Mutating a nanobody against a bacterial four helix bundle protein

The target, a bacterial four helix bundle protein: MMSASEQGVSEVALRSHRDLKVWQIALDMTETLYRTTADWPKSEQYGLVSQVRRAAVSVPANIAEGAGRRTSGEFAHFIGIARGSLAELETLLIIARRLGYIEEPSFRAIMDDLFELGRMTTGLLKSLSERR

The starting nanobody: QVQLVETGGGLVQPGGSLRLSCTASGFTLSYHSMNWVRQAPGKGLEWLSSISTMRGTTTYADSVKGRFTISRDNAKNTLYLQMNSLQPDDTAVYFCARDGELYIDSGFAYWGQGTQVTVSS

The two are predicted to dock like this:
């Protein structure tokens, strides 16, 4: 909706969390996980469904929180929290797979997203440690 | 290492069609914005089309809208440009390009070598 010209374009506008690829991909994965969990057994509504959705939202939320902080150290801290949520998601999805709640093609696609987010957050952490 | 290789260019008559391919290596194509750009003889670079990250939203320059179609095959890690109703003004070197590492819409950070398309009678 908003364009760079409407804000009087500045170099600062390119630093929003909305411009980060890792945030965009994390947001898309979160949407996929909400849709994937929508038809899991009703008995899991406050169990695995709740846990997966909380962990999923945590990934882009912490990336955004870190990007809004003033220092690279603060940003890296929140990226660490996001990475913890990626590991939690991996565990929860493996459990769901073993219980038969998620089929192999869907499981593989989401695991690929988790792996890529892991790689991207690692690259982001390296970028932050190289800042002067 | 990020690498892009364009193929499929050649000589074609006005009104004809060509499909360009761009094979990516060193990265997974769907996690980045991919673009087609051309440079006609003696002219600057002209952006033609983009396909966004995972959602695959496509956009086109007015000059090619309705005639060109960008697409990708994630299994082959390959980007395509289907070009129909080609005219002499479409004669150019065609490049595929990927955006930067961290930010979306970060320009054209990685380029292929280009493939020549010549439209003449």
């Amino acid at each position: 909706m908003m364009s760079a010209s409407e804000q009087g374009v500045s170099e600062v506008a390119l630093r929003s969390h909305r411009d980060l690829k890792v945030w965009q991909i994390a947001l898309d994965m979160t949407e996929t996980l909400y849709r994937t969990t929508a038809d899991w057994p009703k008995s899991e509504q406050y169990g695995l469904v709740s846990q997966v959705r909380r962990a999923a939202v945590s990934v882009p939320a912490n990336i955004a929180e870190g990007a809004g902080r003033r220092t690279s150290g603060e940003f890296a801290h929140f990226i660490g929290i996001a990475r913890g949520s990626l590991a939690e998601l991996e565990t929860l999805l493996i459990i769901a797979r073993r219980l038969g709640y998620i089929e192999e093609p869907s499981f593989r696609a989401i695991m690929d997203d988790l792996f890529e987010l892991g790689r991207m957050t690692t690259g982001l952490l390296k970028s932050l440690s190289e800042r002067r | 290492q990020v690498q892009l290789v364009e193929t499929g260019g050649g000589l074609v008559q006005p009104g004809g069609s060509l499909r360009l391919s761009c094979t990516a290596s060193g990265f997974t194509l769907s996690y980045h914005s991919m673009n087609w750009v051309r440079q006609a003889p003696g002219k600057g670079l002209e952006w033609l089309s983009s396909i966004s990250t995972m959602r695959g939203t496509t956009t086109y320059a007015d000059s090619v809208k309705g005639r060109f179609t960008i697409s990708r095959d994630n299994a082959k890690n390959t980007l395509y440009l289907q070009m129909n109703s080609l005219q002499p003004d479409d004669t150019a070197v065609y490049f595929c390009a990927r955006d930067g590492e961290l930010y979306i819409d970060s320009g054209f950070a990685y380029w292929g070598q280009g493939t020549q398309v010549t439209v003449s009678s």

The site includes target residues R15, D19, L20, K21, Q24 and I25, along with D112, D113 and E116. The binder's CDR3 lies along the first group, CDR2 touches I25, and CDR1 spans both groups. Numbering runs sequentially along each chain, without an antibody scheme. Every structure and binding outcome here is computed, and none is measured. Each variant is compared with the template, the best design so far.

1. Q: Would you expect Y to R at position 31, E to Q at 101 and I to W at 104 to help the binder engage the target? A: No, they are predicted to hinder it greatly, so the template stays. Binder Y31 rests on target I25 and E116 and hydrogen bonds to D113 and the D112 backbone, while binder I104 lies against target D19, K21 and Q24. The variant cannot be placed reliably, and no single mutation can be blamed.

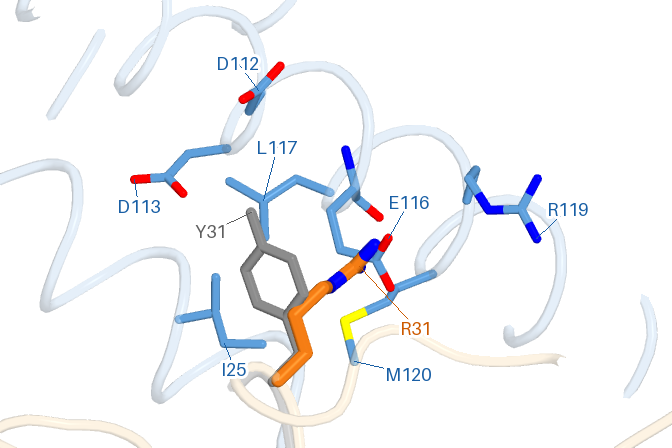
Y to R at position 31, overlaid on the template's pose near target I25, D113 and E116, with the old side chain gray, the new orange and the target blue. Here and below, any dashes link polar atoms that lie close in one sampled model; a bond that most other predictions lack is treated as absent in the text.

2. Q: How do S to R at position 30, M to G at 54 and E to D at 101 alter recognition? A: Predicted recognition improves, and this becomes the template. Binder S30 has no steady contact, whereas R30 forms a salt bridge with target D113. That may outweigh losing binder M54's packing on target I25, though the pose also shifts and no mutation is isolated. Either acid at 101 only grazes target K21.

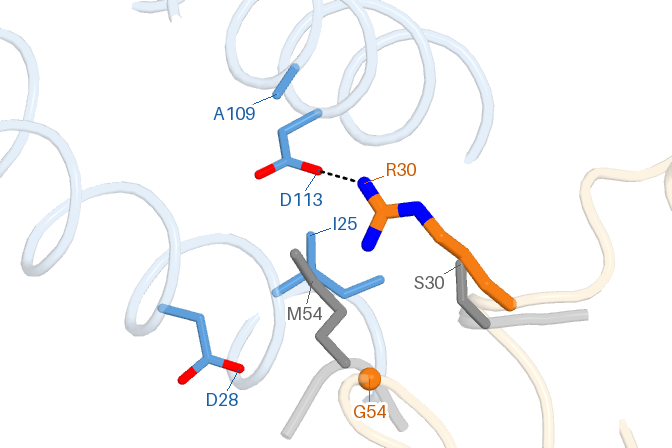
S to R at position 30 and M to G at 54, near target I25, D28 and D113.

3. Q: Should L to R at position 102 with I to D at 104 be avoided? A: Yes, predicted binding drops sharply. Binder L102 and I104 form backbone hydrogen bonds with target K21 and D19 respectively, and L102 also touches target L124. Charged replacements may disrupt the packing around this pairing, but there is no dependable pose to check.

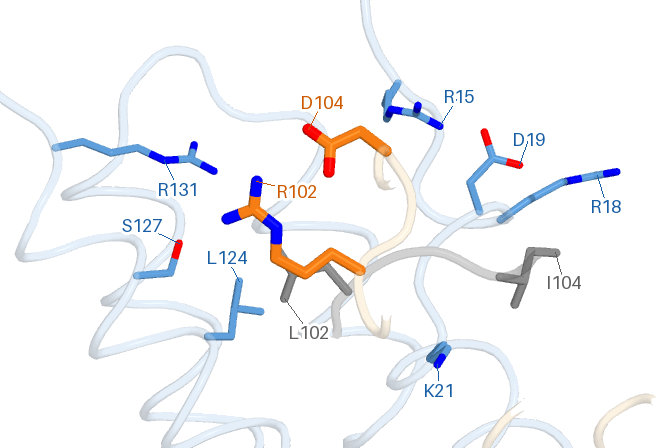
L to R at position 102 and I to D at 104, overlaid on the template's pose near target D19, K21 and L124.

4. Q: True or false: Y to T at position 103 makes a weaker binder. A: True, it is predicted to be weaker. Binder Y103 spreads across target R15, D19 and L20, while threonine reaches only D19. The broad ring probably covers surface that a short side chain cannot.

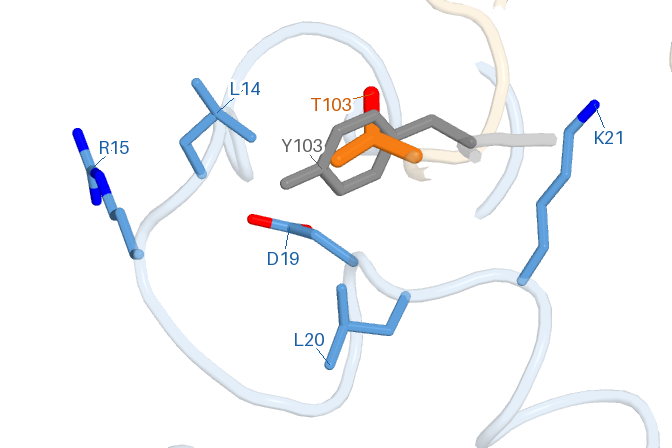
Y to T at position 103, near target R15, D19 and L20.

5. Q: Would Y to L at position 31, L to V at 102 and Y to F at 103 be a step backward? A: Yes, modelled binding worsens greatly. Leucine lacks the hydrogen bonding hydroxyl of binder Y31, valine shortens the reach toward target L124, and phenylalanine removes another hydroxyl. With the pose uncertain, these effects cannot be separated.

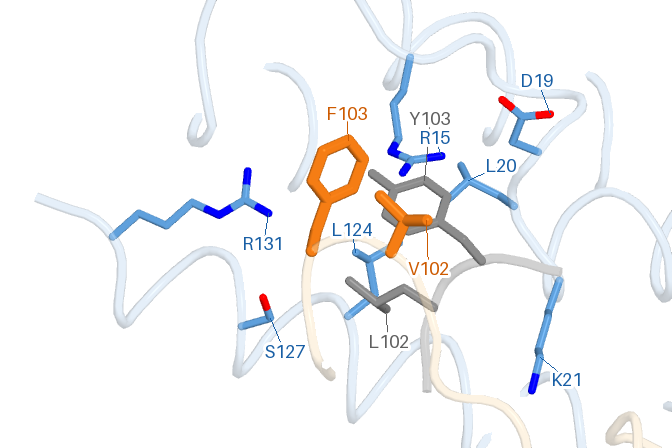
L to V at position 102 and Y to F at 103, overlaid on the template's pose near target R15, L20 and L124.

6. Q: Claim: the variant with H to S at position 32 and the template bind about equally. True or false? A: False; the variant is predicted to bind far worse. Binder H32 hydrogen bonds to target K21, which the shorter serine scarcely reaches. The pose shifts and binder D99 gains packing on K21, apparently too little to compensate.

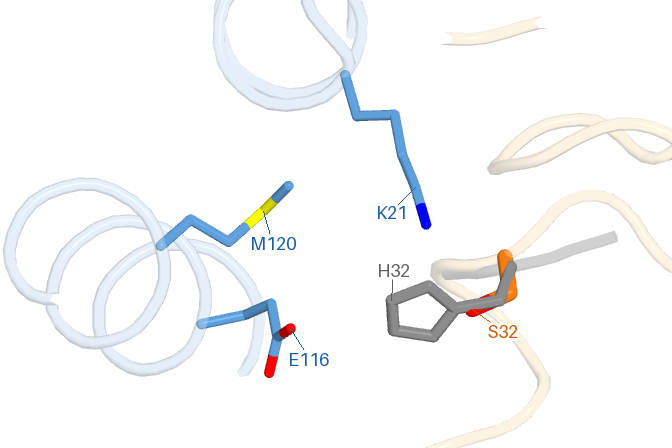
H to S at position 32, near target K21, E116 and M120.

7. Q: Would you expect Y to K at position 31, H to D at 32 and L to Y at 102 to help engagement? A: No, computed engagement is far poorer. The replaced side chains meet target D113, K21 and L124 respectively. Disturbing them together may be too much, although no trustworthy pose shows how.

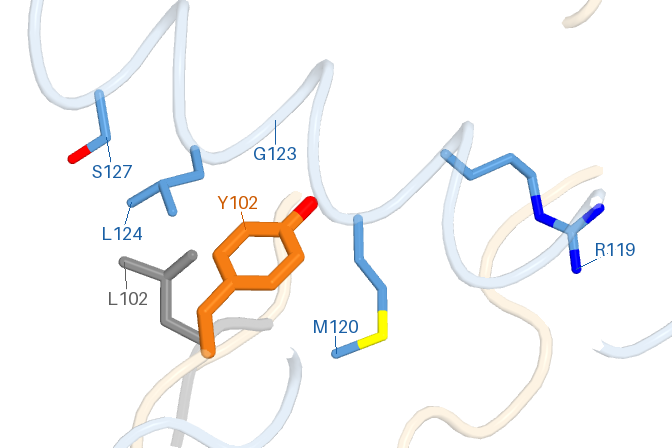
L to Y at position 102, near target M120, L124 and S127.

8. Q: How do G to M at position 54 and D to N at 105 alter recognition? A: It is predicted to improve, and both mutations enter the template. The restored binder M54 packs against target I25 and D28, binder R55 gains a salt bridge with D28, and binder H32 gains packing on target K21. Position 105 has no steady contact either way, so methionine is the more visible explanation, but removing a negative charge could also contribute.

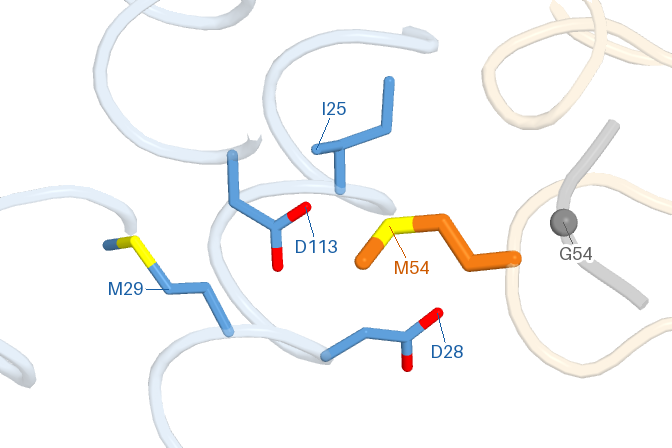
G to M at position 54, near target I25 and D28.

9. Q: Should S to P at position 106 be avoided? A: Yes, expected binding falls steeply. Binder S106 has no steady target contact and the variant has no reliable pose, so contacts do not explain this. Proline restricts the backbone and may distort CDR3.

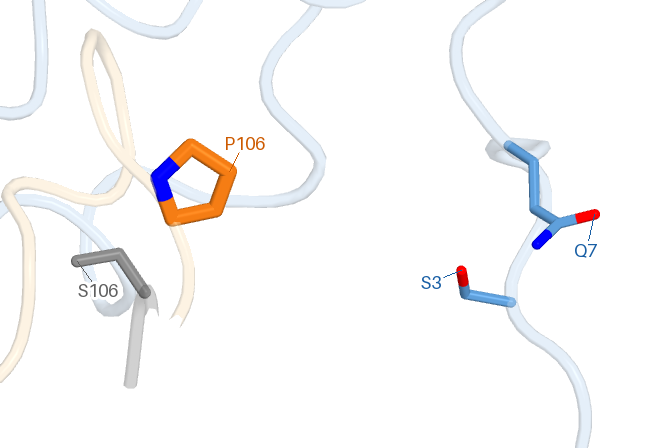
S to P at position 106, with target S3 and Q7.

10. Q: True or false: T to M at position 53 weakens the binder. A: False, it is predicted to bind more strongly and becomes the template. Binder T53 makes no lasting contact, whereas M53 settles against target K21 and I25. The longer nonpolar chain plausibly suits isoleucine and the hydrocarbon stem of lysine. Binder H32 loses its packing on K21 but keeps its hydrogen bond.

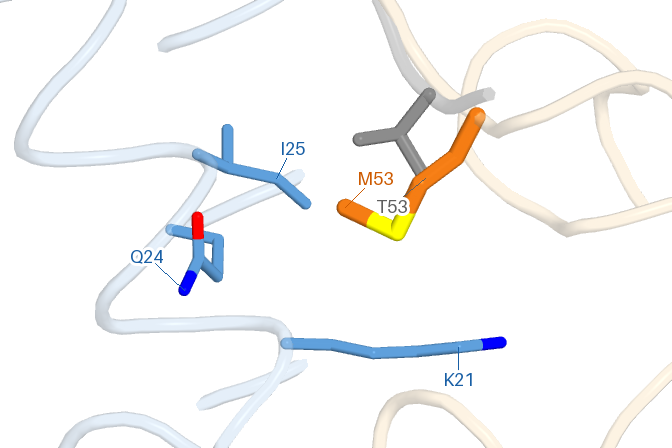
T to M at position 53, near target K21, Q24 and I25.

11. Q: Would Y to K at position 31 alone be a step backward? A: Yes, a large one for predicted binding. Binder K31 still touches target I25 and E116 and forms a salt bridge with D113. However, the tyrosine's hydrogen bonds vanish, the pose shifts, and binder R30 loses its own bridge to D113. A complementary charge seems a poor substitute for this ring and hydroxyl.

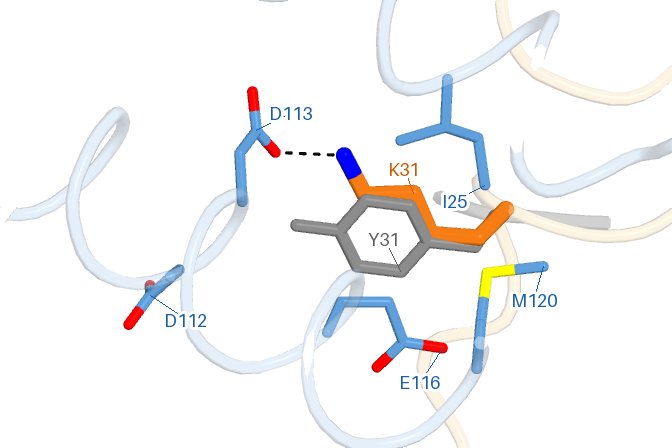
Y to K at position 31, near target I25, D113 and E116.

12. Q: Claim: D to F at position 101, L to D at 102 and Y to M at 103 leave binding about equal. True or false? A: False; modelled binding is far worse. No convincing pose emerges. Aspartate may fit poorly beside nonpolar target L124, and methionine may cover less than the ring of binder Y103.

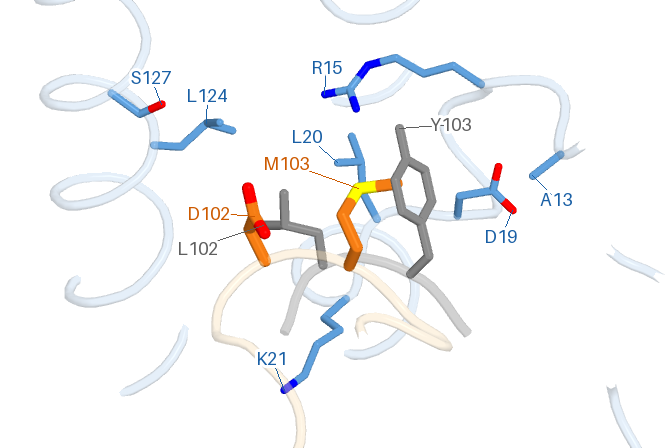
L to D at position 102 and Y to M at 103, near target R15, D19 and L124.

13. Q: Would you expect D to T at position 101 to help engagement? A: No, predicted engagement seems unaffected, and the template keeps D101. The pose shifts, but both residues merely brush target K21, with threonine also brushing M120. There seems to be little contact to lose.

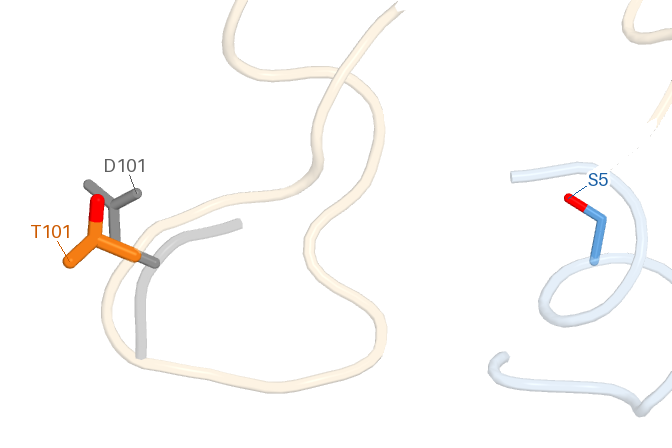
D to T at position 101, with target S5.

14. Q: How does M to L at position 53 alter recognition? A: Computed recognition is about the same, so M53 stays. Despite a shifted pose, leucine also rests against target K21 and I25, suggesting that either sizeable nonpolar side chain serves.

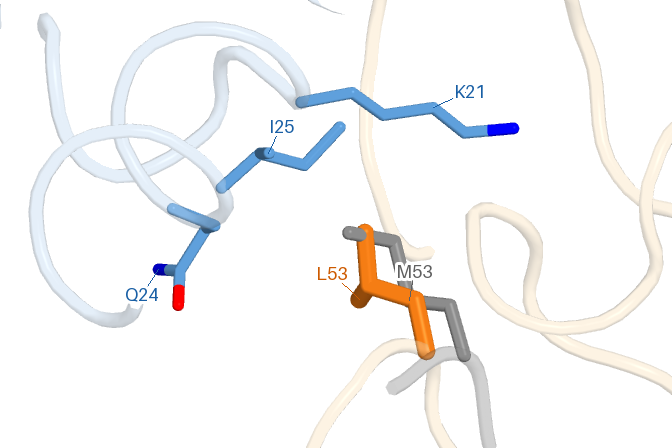
M to L at position 53, near target K21, Q24 and I25.

15. Q: Should D to E at position 99, Y to V at 103 and I to Y at 104 be avoided? A: Yes, together they greatly reduce predicted binding. Binder E99 loses the salt bridge that D99 makes with target K21, and binder V103 gives up target R15 and L20. Binder Y104 keeps the backbone bond to target D19 but no longer packs against K21. Any of these losses could contribute.

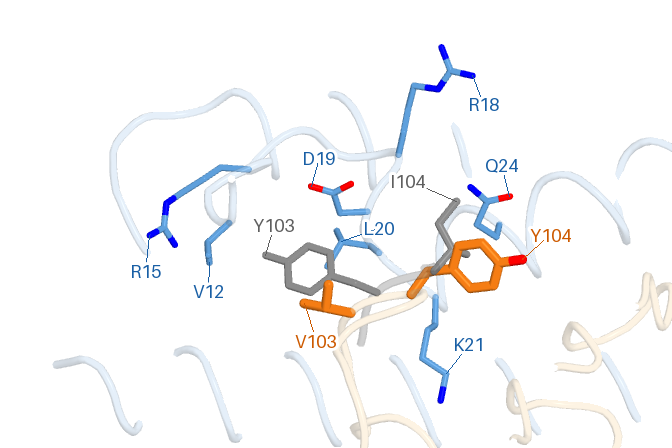
Y to V at position 103 and I to Y at 104, near target R15, D19, L20 and K21.

The best design is variant 10, predicted to bind far better than the start, with a confidently modelled interface. It carries S to R at position 30, T to M at 53, E to D at 101 and D to N at 105.

Its sequence: QVQLVETGGGLVQPGGSLRLSCTASGFTLRYHSMNWVRQAPGKGLEWLSSISMMRGTTTYADSVKGRFTISRDNAKNTLYLQMNSLQPDDTAVYFCARDGDLYINSGFAYWGQGTQVTVSS

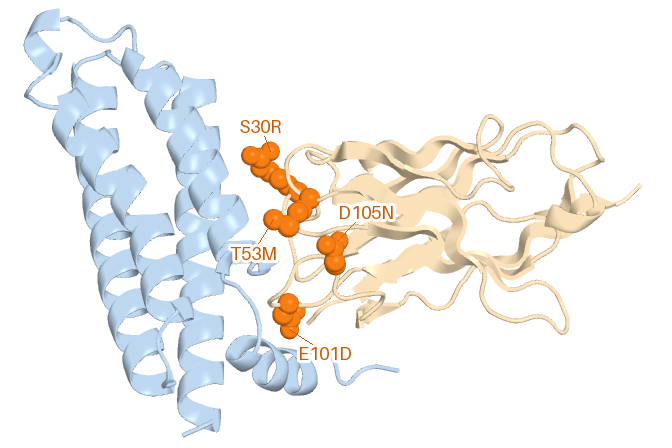
The final complex, with the target pale blue, the binder pale orange and side chains that differ from the start as orange spheres.

The predictions favor a binder that surrounds target K21 with H32, D99 and the backbone of G100 and L102. Near acidic target D113, they favor tyrosine at binder position 31, probably helped by arginine at 30. Target I25 suits methionine or leucine at 53, and probably methionine at 54. In CDR3, they favor tyrosine at 103 between nonpolar L102 and I104, while 101 tolerates threonine. They argue against lysine at 31, serine at 32, threonine at 103 and proline at 106. Charges at 102 and 104 also look unfavorable, though these appear only alongside other mutations.